Side chain changes in a minibinder for an archaeal AtuA-like protein

The target is an AtuA-like ferredoxin-fold domain-containing protein from Archaea.

Target sequence: MSEIVWIPLSDLAHGRSGDKGDSFNIGLIAHKKKWLEILEVSVTPKLLDEWYGDSVTGLISVWSMPGIGAINCLLRGGLGGGATTSLMLDAQGKIWGQSILRMRVPVNRKLASELGVSLNNQSENQWDMSHII

Starting binder sequence: MKLSIKELIGEENYKEIIKESNEDAKASFLDILKKALEERGINIISISNLEDGIIEISEEDYQNYLKLAKEVQ

The predicted pose of the binder on its target:
């Protein structure tokens, strides 16, 4: 039984997004404030860079907002950095806030159990597509 | 009642974001901060820029914030 399990962000948090110019932020608000510890460890700039690939060309930063049990992910050079119309940027920004919730993040199995995180949707790796809705 | 953004996100995080040179990125950060507070049921009366770092909320919402902050480990 692996020490690390992969859990979709939708099981851990709500997603909210906002954008200005070619930068946008994704707020991940933990379902339970004590699950912030999981988000802080698991949602990394490296993982976000891998998830978004060429869609994000600039530096990615992640900030904790411990007073409200949330993190803020800043993605610079979004939407390919190639300057689409402002309407297309706005629409894609809203999609990114929702689509990130499908991203799986690595979580320590023992910690998840201790904090009461459901493991029903876990997988052994980030690529598990065994159930497609 | 006034919430300090510095207290809300922590001193190290606050020092990092105020160094951001892209003003649009800072504005987007504030927008998400507002949305995160609203997700927790806290209505914002006004919010300053990051450098002034102040959020105004009602007394009732301030008491709700104190309860919320106590629940964070």
């Amino acid at each position: 039984m692996s020490e690390i399990v992969w859990i979709p962000l939708s099981d851990l948090a709500h997603g909210r997004s906002g954008d200005k110019g070619d930068s946008f932020n994704i707020g991940l608000i933990a379902h339970k404030k004590k699950w912030l510890e999981i988000l802080e460890v698991s949602v990394t700039p490296k993982l976000l860079d891998e998830w978004y690939g060429d869609s994000v060309t600039g530096l990615i930063s992640v900030w904790s907002m411990p007073g409200i049990g949330a993190i803020n992910c800043l993605l610079r050079g979004g939407l390919g950095g190639g300057a689409t119309t402002s309407l297309m940027l706005d629409a894609q920004g809203k999609i990114w806030g929702q689509s990130i919730l499908r991203m799986r993040v690595p979580v320590n199995r023992k910690l998840a159990s201790e904090l009461g995180v459901s493991l029903n949707n876990q997988s052994e790796n980030q690529w598990d597509m065994s159930h497609i809705i | 009642m006034k919430l300090s953004i510095k207290e809300l996100i922590g001193e190290e995080n606050y020092k990092e974001i105020i160094k951001e040179s892209n003003e649009d990125a800072k504005a987007s950060f504030l927008d998400i901060l507002k949305k995160a507070l609203e997700e927790r049921g806290i209505n914002i009366i006004s919010i300053s820029n990051l450098e002034d770092g102040i959020i105004e909320i009602s007394e009732e919402d301030y008491q709700n914030y104190l309860k919320l902050a106590k629940e964070v480990q």

All structures and binding effects here are computed predictions, not measurements.

The first mutant is E20A/R40W. Binder E20, in helix 2, forms a salt bridge with target R76. R40, in helix 3, lies against target I29 and I68 and hydrogen bonds to the backbone of A30, I68 and G69. With these substitutions, predicted affinity holds steady, and the starting binder remains the working design. A20 touches target W63, while W40 meets target K32, K33 and I68 and keeps the bond to I68. New packing may offset the lost polar contacts.

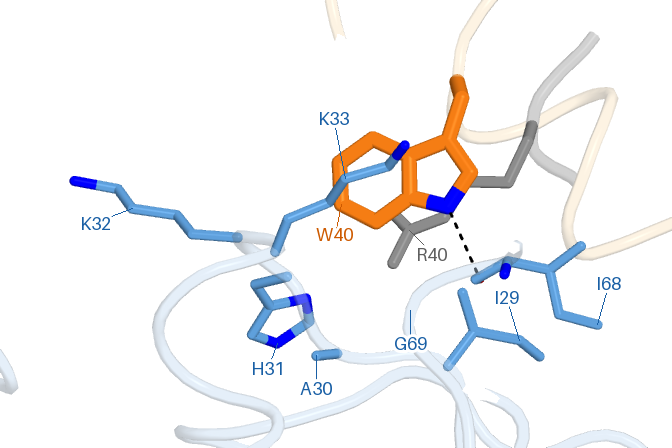
R40W is shown near target I29, K33 and I68, with the old side chain gray, the new one orange and target residues blue. In every panel, a dashed line is a polar contact in that particular model; a bond that most other predictions lack is treated as absent in the text.

In I32V/Q73N, binder I32 of helix 3 starts against target S17, N25 and N72, and the terminal Q73 has no lasting contact. The pair yields a tighter predicted binder and becomes the working design. V32 keeps target S17 and N25 but leaves N72, and N73 grazes target K34. Valine, one carbon smaller, may fit more easily against the target's strands, although the contacts do not explain the gain.

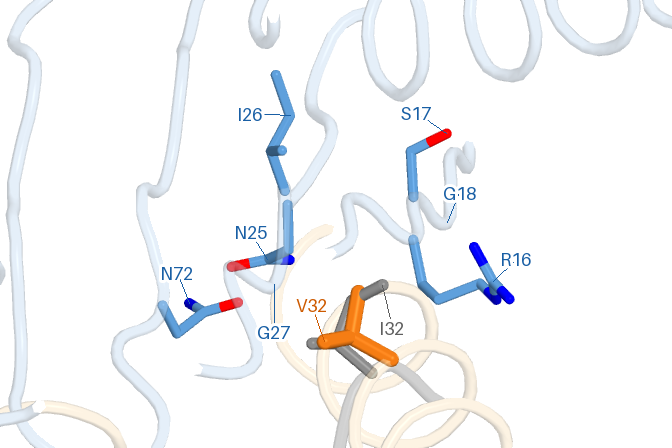
I32V is shown with target S17, N25 and N72.

S28W/R40I alters helix 3. Binder S28 hydrogen bonds to target G18 and N25 and touches D19, while R40 bonds to the target backbone at A30, I68 and G69. As modeled, the change appears to impair binding severely, and it is dropped. The binder cannot be placed reliably, so its new contacts are unknown. Crowding by tryptophan and the inability of an isoleucine side chain to hydrogen bond are both plausible causes.

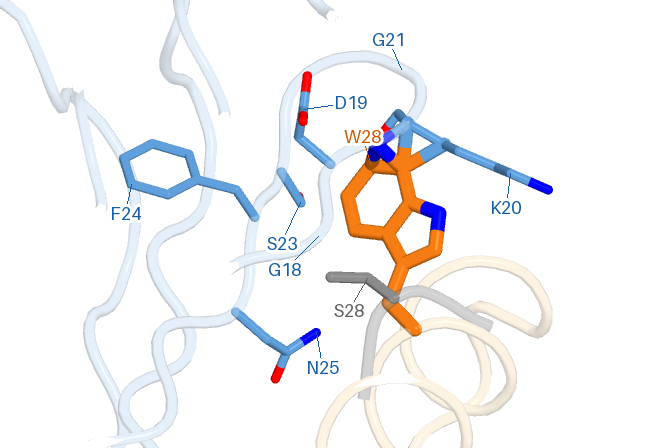
S28W is shown with target G18, D19, K20 and N25.

Next is L8A/E39N. Binder L8, in helix 1, rests on target G67 and I68 and shares a backbone hydrogen bond with G67. E39, in helix 3, touches target I29, hydrogen bonds to H14 and forms a salt bridge with R16. When the binder is modified this way, predicted affinity falls, and the working design stands. A8 only brushes target M65 and G67, and N39 scarcely reaches the former partners of E39. Both side chains are probably too short, and asparagine also lacks the charge to pair with arginine.

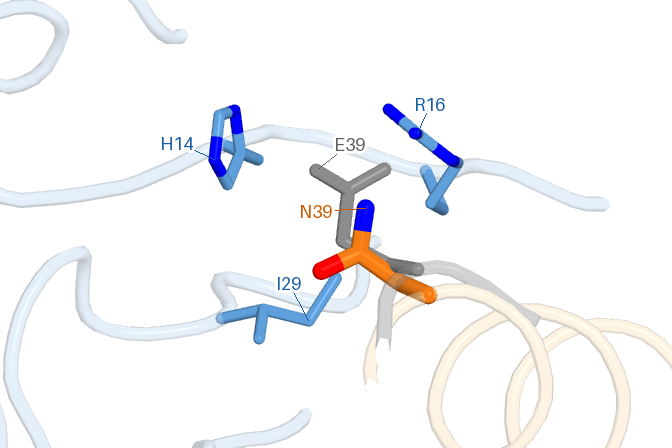
E39N is shown with target H14, R16 and I29.

F29I/R40Y replaces binder F29, which lies in helix 3 against target M65 and N72, along with the backbone-binding R40. It yields a much looser predicted binder and is set aside. Binder I29 retains only target N72. Y40 meets target K33 and I68 and keeps just the backbone bond to I68, and the salt bridge from binder E20 to target R76 disappears. Tryptophan at position 40 makes similar contacts without a net penalty, so losing the F29 ring may contribute, but the effects cannot be separated.

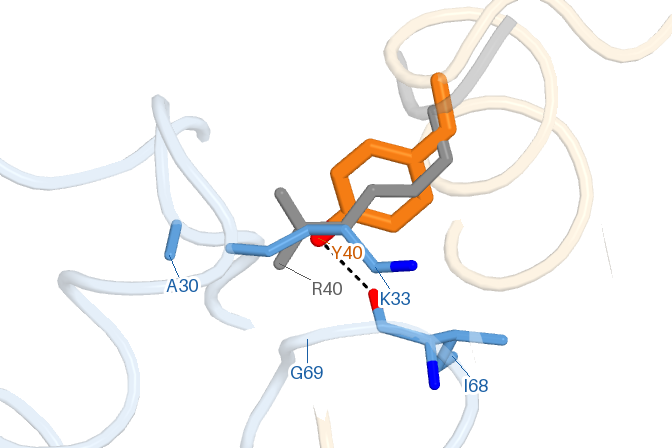
R40Y is shown with target A30, K33, I68 and G69, with the old binder laid onto the new pose.

R40N/Y65R again replaces the arginine that reaches target A30, I68 and G69, together with binder Y65 of helix 4, which skims target G67. In the model this appears to weaken binding greatly, and neither substitution is kept. R65 also skims G67, while N40 makes only faint contact with target I29 and I68 and loses the backbone bonds. The likeliest reason is that asparagine offers neither arginine's reach nor tryptophan's broad surface.

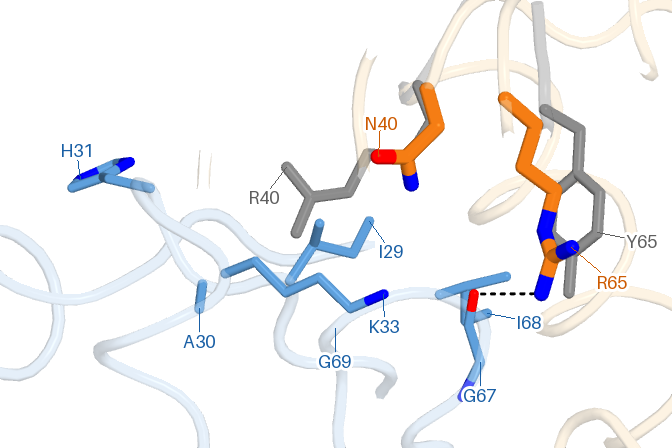
R40N and Y65R are shown with target I29, A30, G67, I68 and G69.

In E16F/F29L, binder E16 of helix 2 begins against target W63, and F29 against target M65 and N72. Computed affinity drops with this pair, so the working design is unchanged. F16 leaves W63 and only grazes target S61 and R76, while L29 shifts to target N25 and W63. Like isoleucine, leucine at position 29 misses target M65, which suggests that phenylalanine spans this patch better.

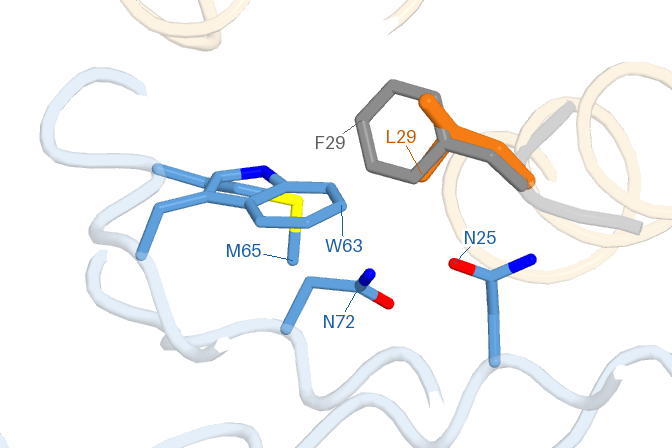
F29L is shown with target N25, W63, M65 and N72.

I9T/S28Y changes binder I9, in helix 1 against target M65, and S28, the hydrogen bonding partner of target G18 and N25. The result is a looser predicted binder, which is not carried forward. T9 still touches M65. Y28 spreads over target G18, D19, K20 and N25 and bonds to the D19 backbone, but the serine's bonds are gone, and binder V32 leaves target S17 and N25. The ring may push helix 3 out of its close fit.

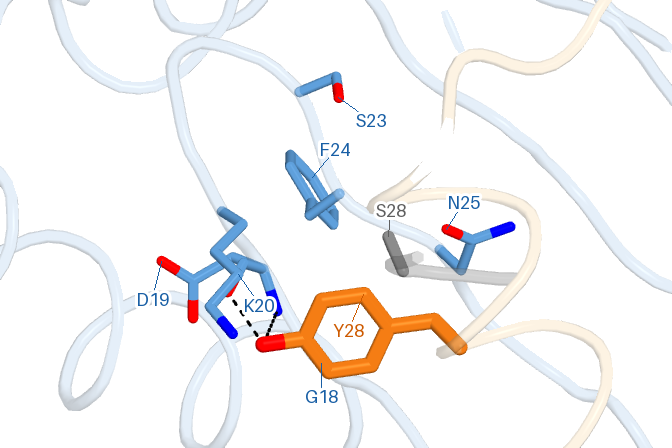
S28Y is shown with target G18, D19, K20 and N25.

K35Q/E39Y falls within helix 3. Binder K35 lies along target R16 and bonds to the S17 backbone, and E39 engages target H14, R16 and I29. The modeled pair appears to enhance binding and joins the working design. Q35 stays against R16 without the backbone bond. Y39 gives up the salt bridge but contacts target H14, I29 and H31, hydrogen bonding to H31. Removing a positive charge beside target R16 may help, as may the tyrosine's new contact.

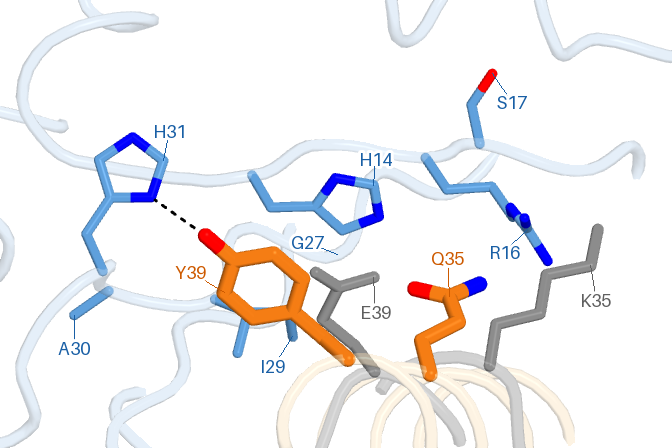
E39Y and K35Q are shown with target H14, R16, S17, I29 and H31.

In A27W/V72Q, binder A27 of helix 3 touches target K20, and V72, near the C terminus, brushes target K34. After these substitutions, expected affinity is about the same, and the working design stays. W27 covers target G18, D19, K20 and N25, and Q72 meets target K33 and bonds to the K34 backbone. However, binder D24 and D31 lose their contacts with target K20, a salt bridge in the case of D31, so gains and losses may cancel.

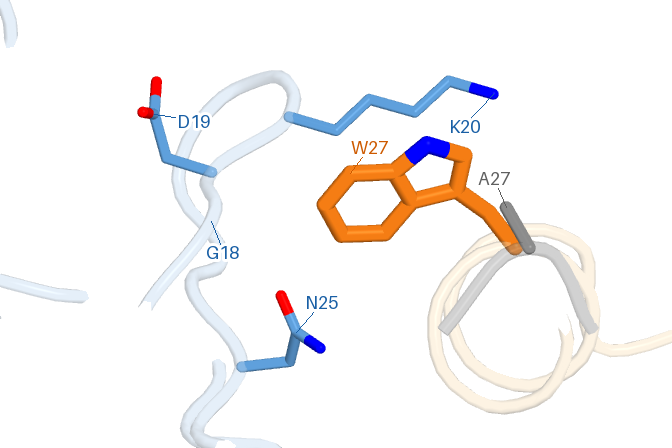
A27W is shown with target G18, D19, K20 and N25.

L8I/Y39E changes binder L8, which touches target I68 and bonds to G67, and reverts Y39, which lies against target H14, I29 and H31. Applied together, they yield a tighter predicted binder, the new working design. I8 keeps the leucine's contacts, and E39 regains its bond to target H14 and salt bridge with R16. Glutamate may suit this basic patch better, in which case the earlier gain could stem from K35Q, though no mutant isolates it.

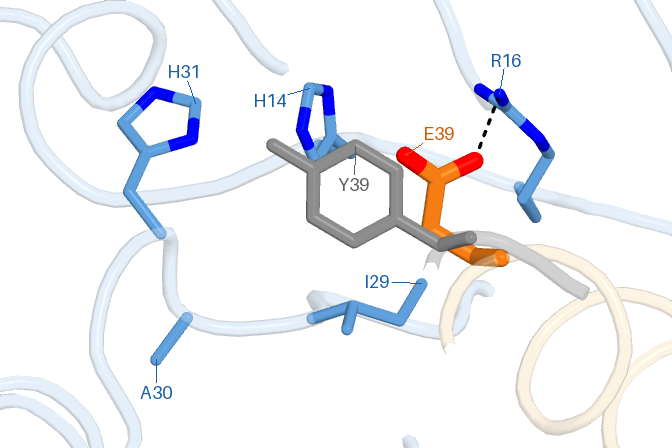
Y39E is shown with target H14, R16, I29 and H31.

E16W/L68E replaces binder E16, now hydrogen bonded to target W63, and L68 of helix 4, which rests on target K33 and I68 and bonds to K33 through its backbone. As modeled, it appears to damage binding heavily and is discarded. W16 still lies against W63, but E68 has no stable contact, and binder E20 loses its contact with target W63 and backbone bond to R76. A carboxylate probably cannot replace leucine's nonpolar packing, even with a lysine nearby.

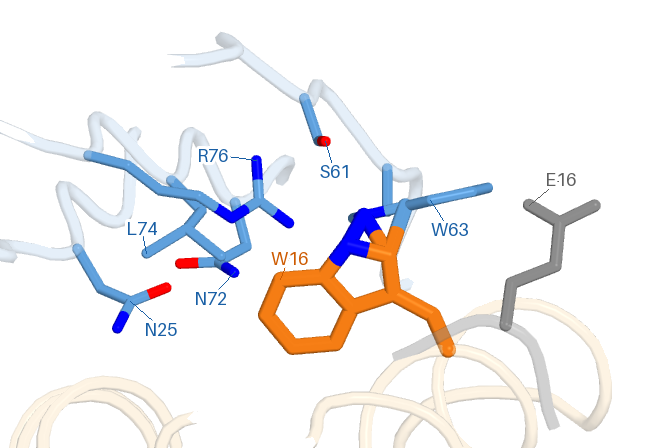
E16W is shown with target S61, W63 and R76.

In S4E/I9L/S21T, binder S4, in the first strand, has no regular target partner, I9 touches target M65, and S21, in the loop before helix 3, skims target W63 and L74. Through this change predicted affinity rises, and all three substitutions enter the working design. E4 remains unengaged, L9 keeps M65, and T21 settles against W63. Threonine's extra methyl group may improve packing on that ring, but the credit cannot be assigned.

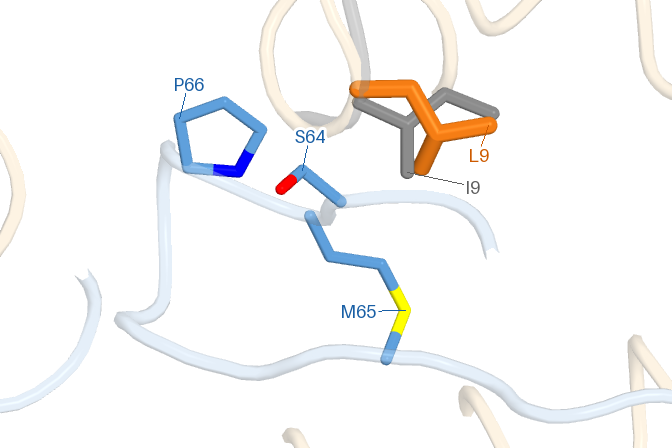
I9L is shown with target S64, M65 and P66.

L9K/A25H alters binder L9, against target M65, and A25 of helix 3, which touches target L74 and bonds through its backbone to N25. It yields a far looser predicted binder and is not kept. No dependable model of the complex emerges. Lysine may be too polar beside methionine, and histidine too large for the space alanine occupies.

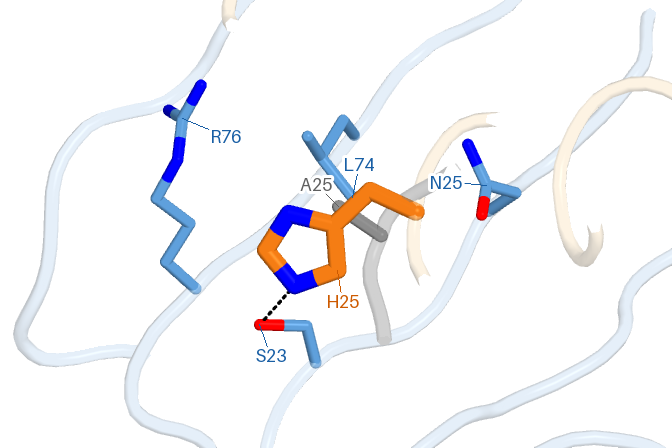
A25H is shown with target S23, N25, L74 and R76.

In I8Y/L33V, binder I8 starts bonded to the target G67 backbone and against I68, while L33 of helix 3 lightly touches target M65 and I68. The modeled change appears to impair binding sharply, leaving the working design in place. The binder shifts on the target. Y8 keeps I68 but loses the G67 bond, V33 stays marginal, binder I17 leaves target W63, and binder D24 approaches the like charge of target D22. The bulkier tyrosine may be what displaces the binder.

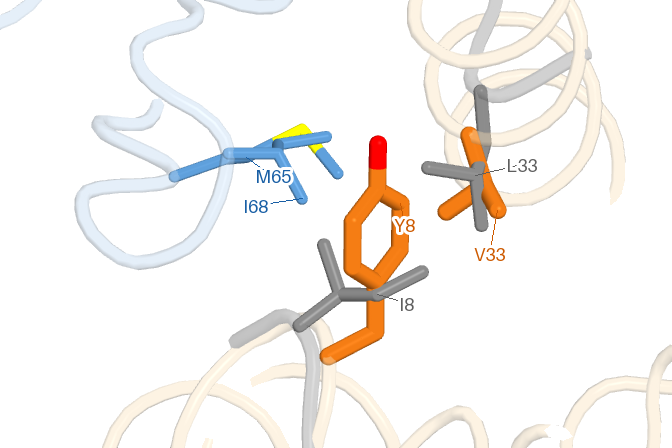
I8Y and L33V are shown with target M65 and I68, with the old binder laid onto the new pose.

S28L/L68V replaces binder S28, which touches target D19 and bonds to N25, and L68, which lies on target K33 and I68. With this modification predicted affinity falls steeply, and the mutant is dropped. L28 contacts target G18, D19, K20, S23, F24 and N25 but makes no hydrogen bond, and V68 loses target I68. As with tyrosine at position 28, binder A25 loses its bond to target N25, and V32 leaves target S17 and N25. Bulk here seems to add local contacts at the expense of neighboring ones.

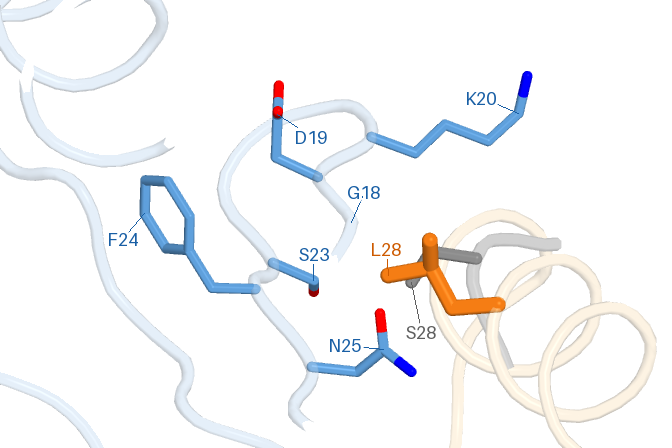
S28L is shown with target G18, D19, K20, S23, F24 and N25.

The best design overall carries S4E/L8I/I9L/S21T/I32V/K35Q/Q73N. It is predicted to bind far better than the starting binder, and its interface is modeled with confidence.

Final binder sequence: MKLEIKEILGEENYKEIIKETNEDAKASFLDVLKQALEERGINIISISNLEDGIIEISEEDYQNYLKLAKEVN

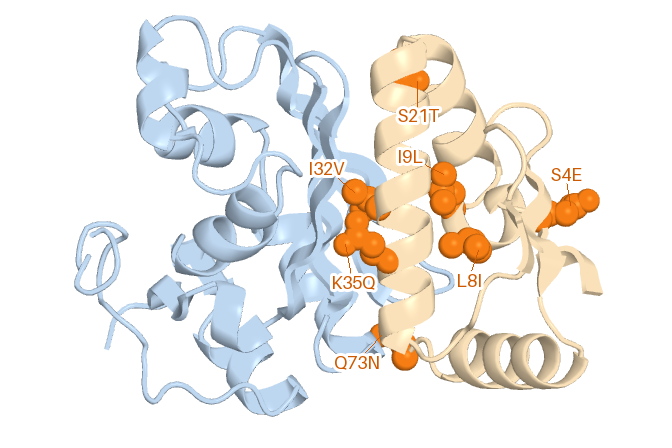
The whole final complex is shown with the target pale blue, the binder pale orange and side chains that differ from the start as orange spheres.

Against this target, the predictions favor a binder whose helix 3 lies close to the strands, with small residues facing target N25: alanine at binder position 25, a hydrogen bonding serine at 28 and valine at 32. They favor phenylalanine at 29 to span target M65 and N72, neutral glutamine at 35 and acidic glutamate at 39 beside target R16, and arginine at 40 to reach the target backbone at A30, I68 and G69. Around that helix they favor modest nonpolar surfaces, with binder I8 and L68 on target I68, binder L9 on target M65, and binder I17 and T21 on target W63.

The predictions disfavor mutants with bulk at binder position 25 or 28, charge at 9 or 68, alanine or tyrosine at 8, aromatic rings at 16, aliphatic residues at 29 or asparagine at 39. Among replacements for R40, only tryptophan appears in a mutant that holds its ground. Because substitutions come in groups, each of these preferences is an inference, but together they favor preserving the close fit and its hydrogen bonds over adding contact surface.